Interviewer: What surface does this minibinder cover on its target, a restriction endonuclease type IV Mrr domain-containing protein from Thermoprotei?

The target sequence is MTLARVRYLQKQLIKRYGIIGKVASRYLEAGLSVRIRHPTRLGDAHIIVQGNGNRLVVEVYTSPKPLHPRDVQAVAEKAKLLNSKPVIVIYSGGRLKSRVTKEALEEATRLQVKIKRV

The starting binder is DPFEEKLFRVLERAVRRLLKKYGHLLLKAQIRHIHRRVRNFKKDIRSSSLSRKTLRRMVRSIIRRIKRAIDINIDINEMNNQ

Backbone model:
């Protein structure tokens, strides 16, 4: 895939899906495939990432409120439904501090949910 | 173009440094993908007419994006081992 084609696709994803599209494009650039806003009986999975024998459910968290244990549990359940590994991407619009409570971090460890900040 | 070739050497050096530091954490296919991105970038630049300012910006950008892709793939490789 050429550089021009990659940049065009990234712009289209951002236009259509906003920040979720931006995060998805980063997985695409890493050589992985993505499905965006995939419907499930538990609600849409923001991004399903697939490649190299892996399948991830990636949820993009944009709320200004700190991540709550309930948010972690919800992603874990969705990932379980899809036989996938759960990931939460915290998209900070400028505040990088205190985006995850201690309780949410403990829950993520317990449920093996990867939390990434971007 | 001598200026383009100078910047390609900067890009190649940056990628070589990243792979020396992190390559042992990557699959061979992931390393091949990085080399393919560099090859395609050079091909695209050679077939275009860009200002020196734009070219510097694009080289800086692709280095940053390769570093991000390496980080993503290391994370995924670690998750696969659990």
């Amino acid at each position: 895939m050429t550089l021009a084609r990659v940049r065009y696709l990234q712009k289209q994803l951002i236009k259509r899906y906003g920040i979720i599209g931006k995060v998805a494009s980063r997985y695409l650039e890493a050589g992985l495939s993505v499905r965006i806003r995939h419907p499930t009986r538990l609600g849409d999975a923001h991004i399903i990432v697939q490649g190299n024998g892996n399948r991830l459910v990636v949820e993009v968290y944009t709320s200004p409120k700190p991540l709550h244990p309930r948010d972690v549990q919800a992603v874990a359940e969705k990932a379980k439904l899809l036989n996938s590994k759960p990931v939460i991407v915290i998209y900070s619009g400028g505040r990088l501090k205190s985006r995850v409570t201690k309780e949410a971090l403990e829950e993520a460890t317990r449920l093996q949910v990867k939390i990434k900040r971007v | 173009d001598p200026f383009e070739e100078k910047l390609f050497r900067v890009l190649e050096r940056a990628v070589r440094r990243l792979l020396k530091k992190y390559g042992h954490l990557l699959l061979k296919a992931q390393i091949r993908h990085i080399h393919r991105r560099v090859r395609n970038f050079k091909k695209d630049i050679r077939s275009s007419s860009l200002s020196r300012k734009t070219l510097r910006r694009m080289v800086r950008s692709i280095i940053r994006r390769i570093k991000r892709a390496i980080d993503i793939n290391i994370d995924i490789n670690e998750m696969n081992n659990q």

Designer: Its second and third helices lie across target helices and neighboring strands, where nonpolar patches sit among charged side chains. All structures and binding outcomes here are predictions from modelled complexes, with nothing measured.

Interviewer: What does Arg37Lys + Asp75Ala do to the binder?

Designer: Predicted affinity falls. In the second helix, lysine loses arginine's salt bridge and backbone hydrogen bond to target Glu29. In the third, alanine cannot pair with target Lys114 and Lys116. Either loss could matter.

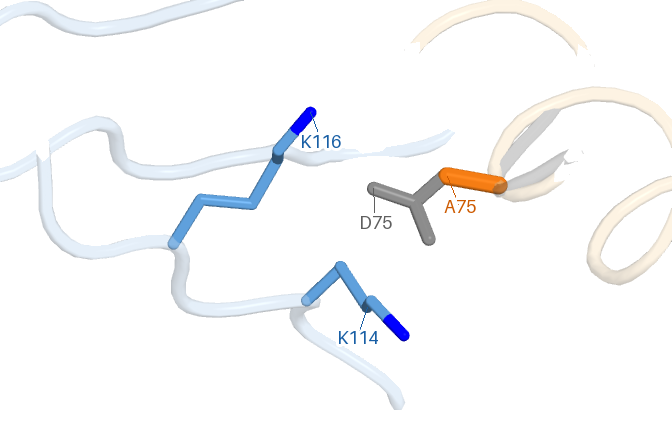
Asp75Ala beside target Lys114 and Lys116, with the old side chain gray, the new one orange and target residues blue. Throughout, dashed lines are the polar contacts of just the one model drawn; the text goes by what most predictions agree on, which may be fewer bonds.

Interviewer: And Ser61Ala + Ala69Leu + Ile72Tyr, in the third helix?

Designer: The modelled interaction gets much weaker. Leu69 still meets target Ala30, but Tyr72 loses that contact while keeping target Arg26 and Tyr27. Position 61 has no lasting partner. Two larger side chains may crowd this patch.

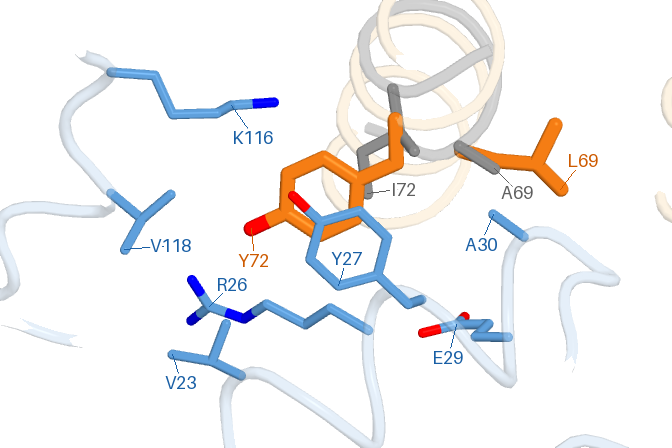
Ile72Tyr + Ala69Leu near target Arg26, Tyr27 and Ala30.

Interviewer: What about Glu4Val + Ile34Val + Ile62Arg, one in each helix?

Designer: This variant is predicted to bind more tightly and becomes the working design. Of the three, only Arg62 reaches the target, grazing Leu3. Binder His33 gains hydrogen bonds to the target backbone at Glu29 and Gly31 and contact with Ala30, so the benefit may be indirect.

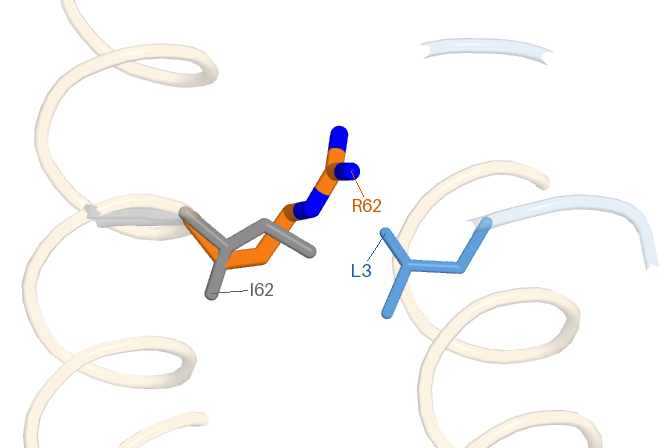
Ile62Arg beside target Leu3.

Interviewer: How does Met58Tyr + Asn73Leu fare?

Designer: Predicted affinity rises, and both third-helix replacements are carried forward. Tyr58 keeps methionine's contact with target Leu3. Leu73 trades a hydrogen bond to target Ala30's backbone for nonpolar contact, which plausibly suits alanine. Elsewhere, binder Gln30 hydrogen-bonds to target Asn52, and binder Arg68 pairs with target Glu29.

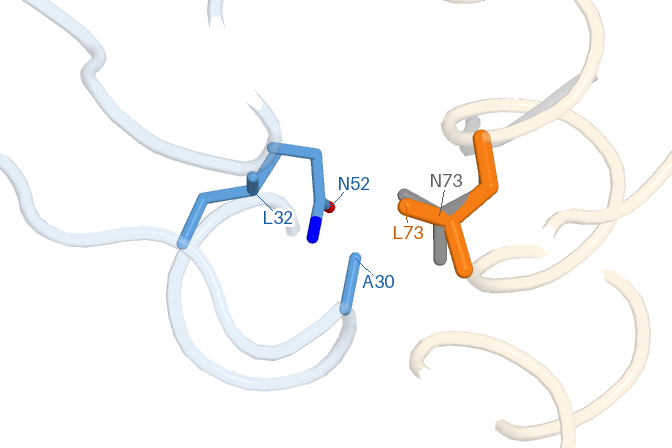
Asn73Leu near target Ala30, Leu32 and Asn52.

Interviewer: And Leu27Thr + Ser61Asp + Leu73Phe?

Designer: It is predicted to bind far more weakly than the working design. Loop residue 27 lets go of target Asn52, and binder His33 loses target Gly31. Phe73 keeps target Ala30, while Asp61 has no stable contact. No single cause can be assigned.

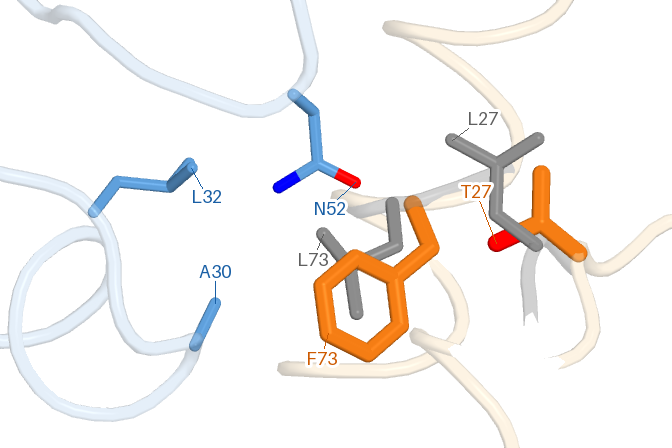
Leu73Phe + Leu27Thr near target Ala30, Leu32 and Asn52.

Interviewer: What follows from Arg65Leu + Asp75Leu + Asn80Ser?

Designer: A large fall in predicted affinity. The leucines still touch the target but cannot form the salt bridges to its Glu29, Lys114 and Lys116. Ser80, late in the third helix, loses a hydrogen bond to target Lys85. Nonpolar contact seems a poor substitute here.

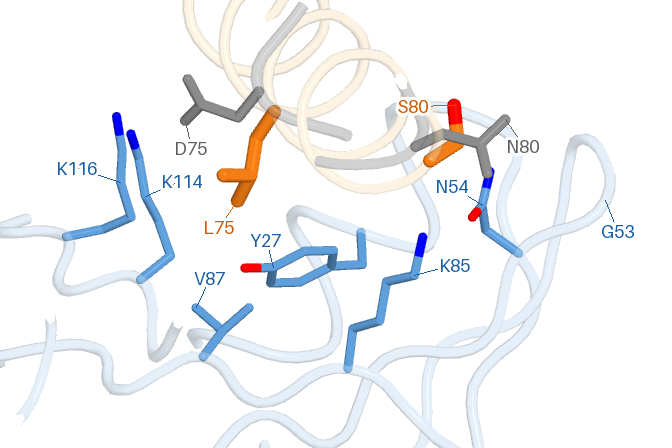
Asp75Leu + Asn80Ser near target Asn54, Lys85, Val87, Lys114 and Lys116.

Interviewer: How about Tyr58Gln + Arg68Leu + Asn80Thr?

Designer: The modelled interaction gets weaker. Gln58 leaves target Leu3. Leu68 removes a positive charge beside target Arg26 but also the salt bridge to target Glu29. Thr80 hydrogen-bonds to target Asn54 instead of Lys85.

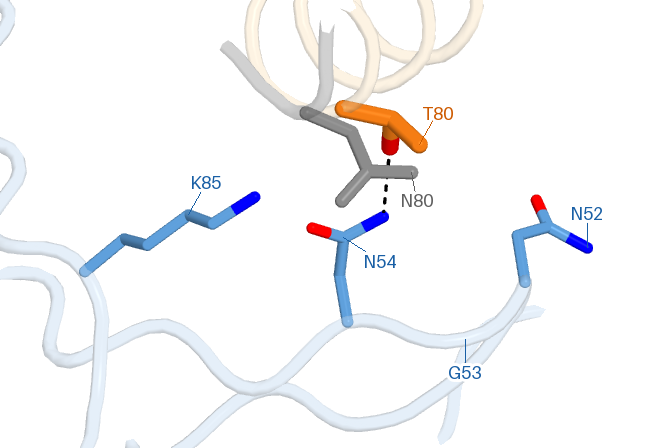
Asn80Thr near target Asn54 and Lys85.

Interviewer: And Arg68Tyr + Asp75Glu + Met79Asp?

Designer: Predicted affinity falls. Asp79 pairs with target Lys85 but gives up methionine's reach across target Leu56, Val87 and Lys114, a patch that probably prefers a nonpolar partner. Glu75 retains only the salt bridge to target Lys116, and Tyr68 cannot form one with target Glu29.

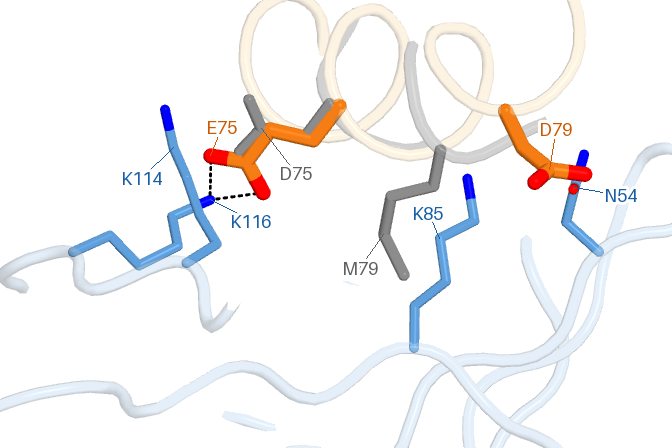
Met79Asp + Asp75Glu near target Lys85, Lys114 and Lys116, with the old binder overlaid on the new pose.

Interviewer: What happens with Ser48Met + Tyr58Ser + Leu73Val?

Designer: Much weaker binding is predicted. Met48, in a loop, settles against target Leu3, but the smaller Ser58 and Val73 only brush target Leu3 and Ala30, respectively. Valine may be too short for its site.

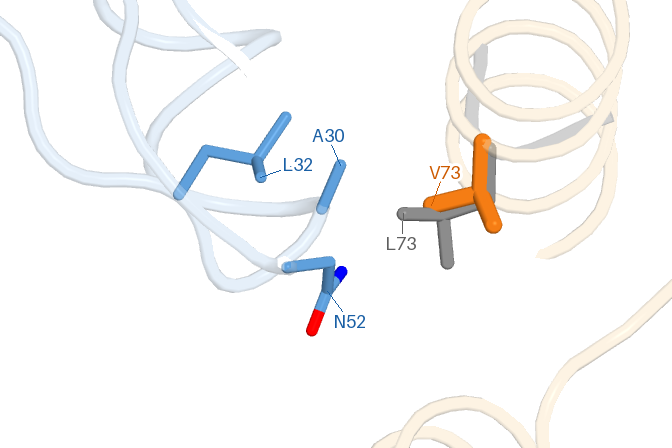
Leu73Val near target Ala30, Leu32 and Asn52.

Interviewer: And His33Trp + Arg65His + Leu73Asn?

Designer: Predicted affinity falls sharply. Trp33 lies against the target without histidine's backbone hydrogen bonds to its Glu29 and Gly31. His65 trades the salt bridge with target Glu29 for a backbone hydrogen bond, and Asn73 leaves target Ala30 for Asn52.

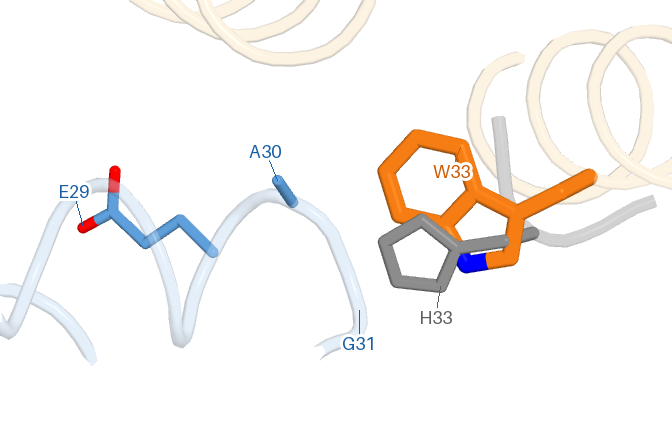
His33Trp beside target Glu29, Ala30 and Gly31.

Interviewer: What does Tyr58Ile + Arg68Trp do?

Designer: This variant is predicted to bind more weakly. Trp68 spreads over target Arg26, Lys116 and Val118 but forfeits the salt bridge to target Glu29, while Ile58 loses target Leu3. The broad ring apparently does not compensate.

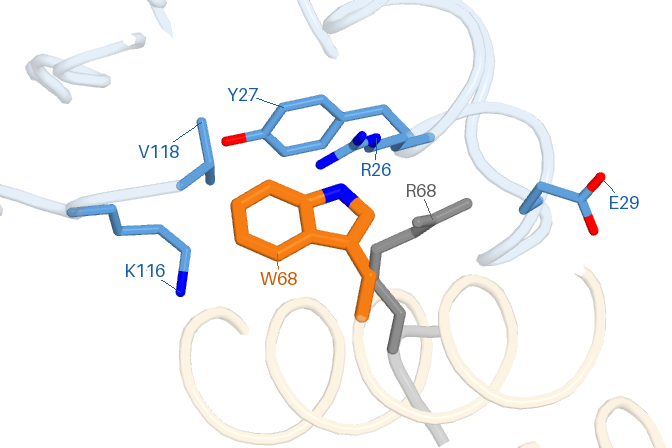
Arg68Trp near target Arg26, Glu29, Lys116 and Val118.

Interviewer: And the charge reversals Arg68Glu + Asp75Arg?

Designer: The modelled interaction becomes far weaker. Glu68 pairs with target Arg26, but binder positions 65 and 68 both lose their salt bridges to target Glu29. Arg75 replaces attraction to target Lys114 and Lys116 with likely repulsion from the latter.

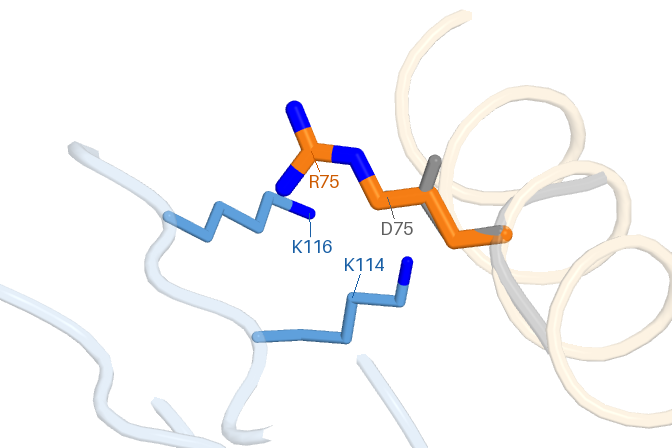
Asp75Arg beside target Lys114 and Lys116.

Interviewer: How does Leu50Tyr + Arg65Asn + Asp75Glu compare?

Designer: Predicted affinity falls. Loop residue 50 loses target Leu3, and Asn65 loses target Glu29. Glu75 again pairs with target Lys116 but not Lys114, suggesting that length matters there as well as charge.

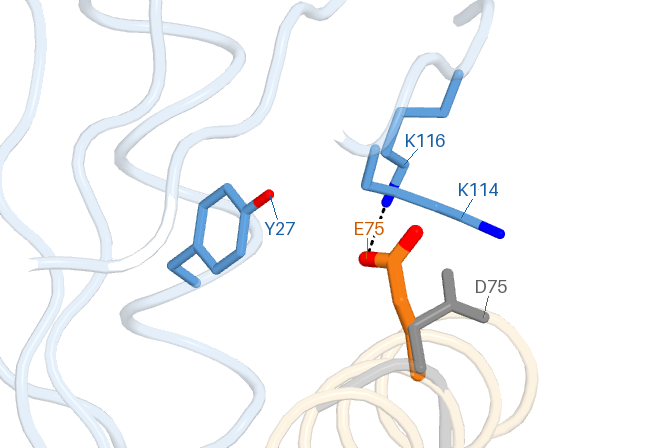
Asp75Glu near target Tyr27, Lys114 and Lys116.

Interviewer: What about Leu27Phe + Asp44Leu + Arg65Val?

Designer: Weaker binding is predicted. Phe27 loses target Asn52, and Val65 touches target Glu29 without a complementary charge. In the second helix, Leu44 keeps target Leu3 and exchanges target Thr2 for Ala4.

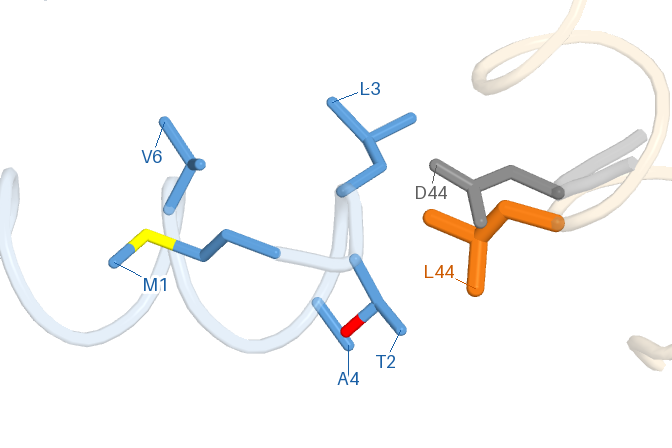
Asp44Leu near target Thr2, Leu3 and Ala4.

Interviewer: And Tyr58Ala + Ala69Val + Asp71Ser?

Designer: Predicted affinity is about unchanged, so the working design stays. Ala58 loses target Leu3, while Val69 keeps target Ala30 and adds Glu29; these effects may offset each other. Position 71 has no persistent contact before or after.

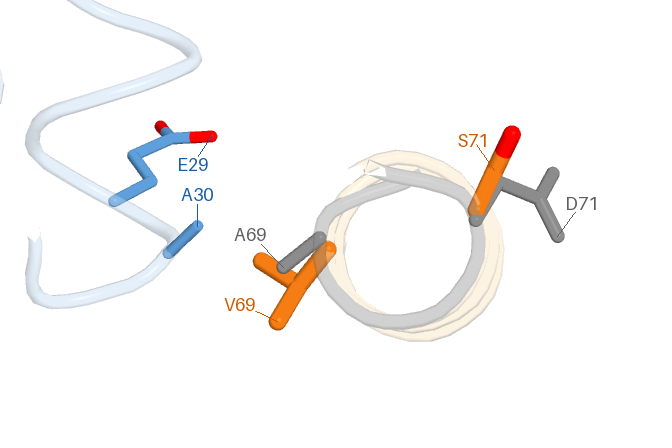
Ala69Val + Asp71Ser with target Glu29 and Ala30.

Interviewer: What comes of His33Ser + Arg65His + Leu73Met?

Designer: The modelled interaction gets much weaker. The old residues engage target Glu29, Ala30 and Gly31, but this variant cannot be placed reliably on the target, so its contacts are unknown.

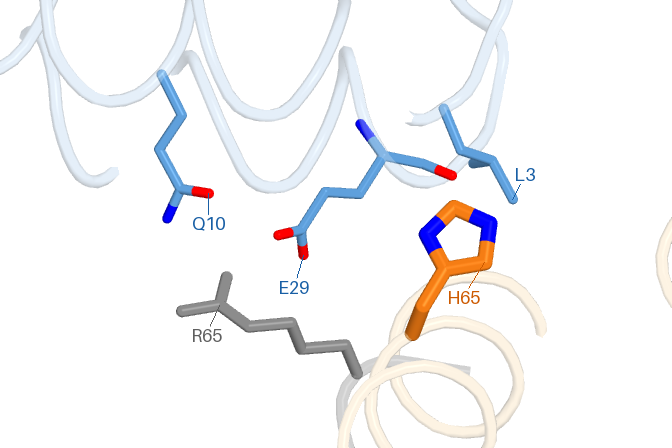
Arg65His with target Leu3, Gln10 and Glu29.

Interviewer: And Arg68Pro + Leu73Lys + Met79Gly?

Designer: Predicted affinity falls steeply. The binder shifts, Pro68 loses target Arg26 and Glu29, and Gly79 merely skims target Lys85, although Lys73 hydrogen-bonds to target Ala30's backbone. Proline and glycine may also destabilize the third helix.

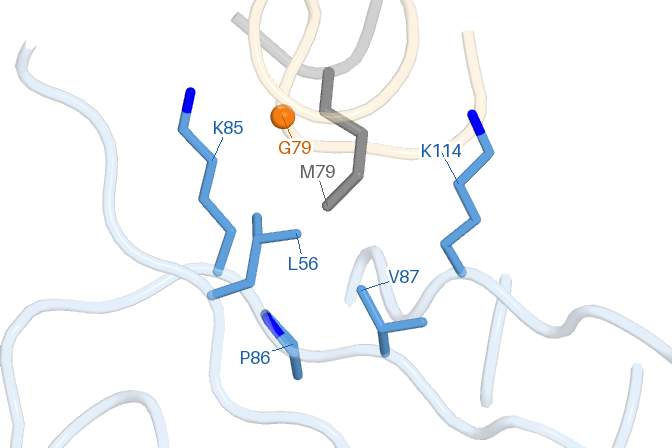
Met79Gly near target Leu56, Lys85, Val87 and Lys114.

Interviewer: How about Tyr22Leu + Ala69Val + Leu73Phe?

Designer: This variant is predicted to bind more tightly and becomes the working design. Val69 adds contact with target Glu29, Phe73 keeps target Ala30, and binder Phe41 regains target Leu3. Leu22, in the first helix, has no lasting target contact. Val69 and Phe73 appear separately in a level variant and a much weaker one, so their value probably depends on the accompanying replacements.

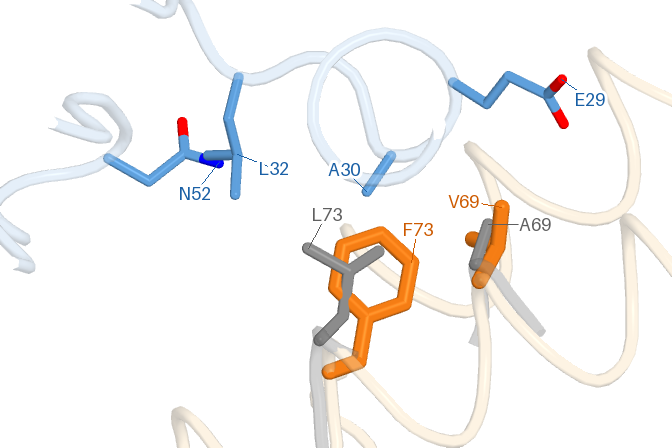
Ala69Val + Leu73Phe near target Glu29, Ala30, Leu32 and Asn52.

Interviewer: Which design is best overall?

Designer: That one, with the sequence DPFVEKLFRVLERAVRRLLKKLGHLLLKAQIRHVHRRVRNFKKDIRSSSLSRKTLRRYVRSRIRRIKRVIDIFIDINEMNNQ

It carries Glu4Val + Tyr22Leu + Ile34Val + Met58Tyr + Ile62Arg + Ala69Val + Asn73Phe and is predicted to bind far more tightly than the starting binder.

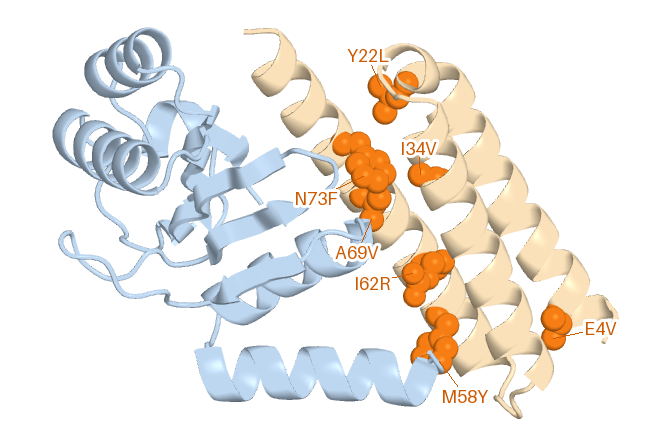
The final complex, with the target pale blue, the binder pale orange and side chains that differ from the start as orange spheres.

Interviewer: What does this target want from a binder?

Designer: The replacements come in groups, so individual preferences are inferred. The predictions favor a nonpolar face on the third helix: Val69, Ile72 and leucine or, in the right company, phenylalanine at 73 around target Ala30, then Ile76 and Met79 over the strands near target Leu56. Binder Phe41, Ile45 and Tyr58 cover target Leu3, though the tyrosine appears dispensable in one combination.

Around that face, they favor binder Asp75 between target Lys114 and Lys116, binder Arg65 and Arg68 near target Glu29 and Arg26, binder His33 hydrogen-bonding to the target backbone, and binder Asn80 reaching target Lys85. They disfavor variants that remove or reverse those charges, lengthen Asp75, replace His33 or Met79, put bulky residues at both 69 and 72, or bring proline and glycine into the third helix.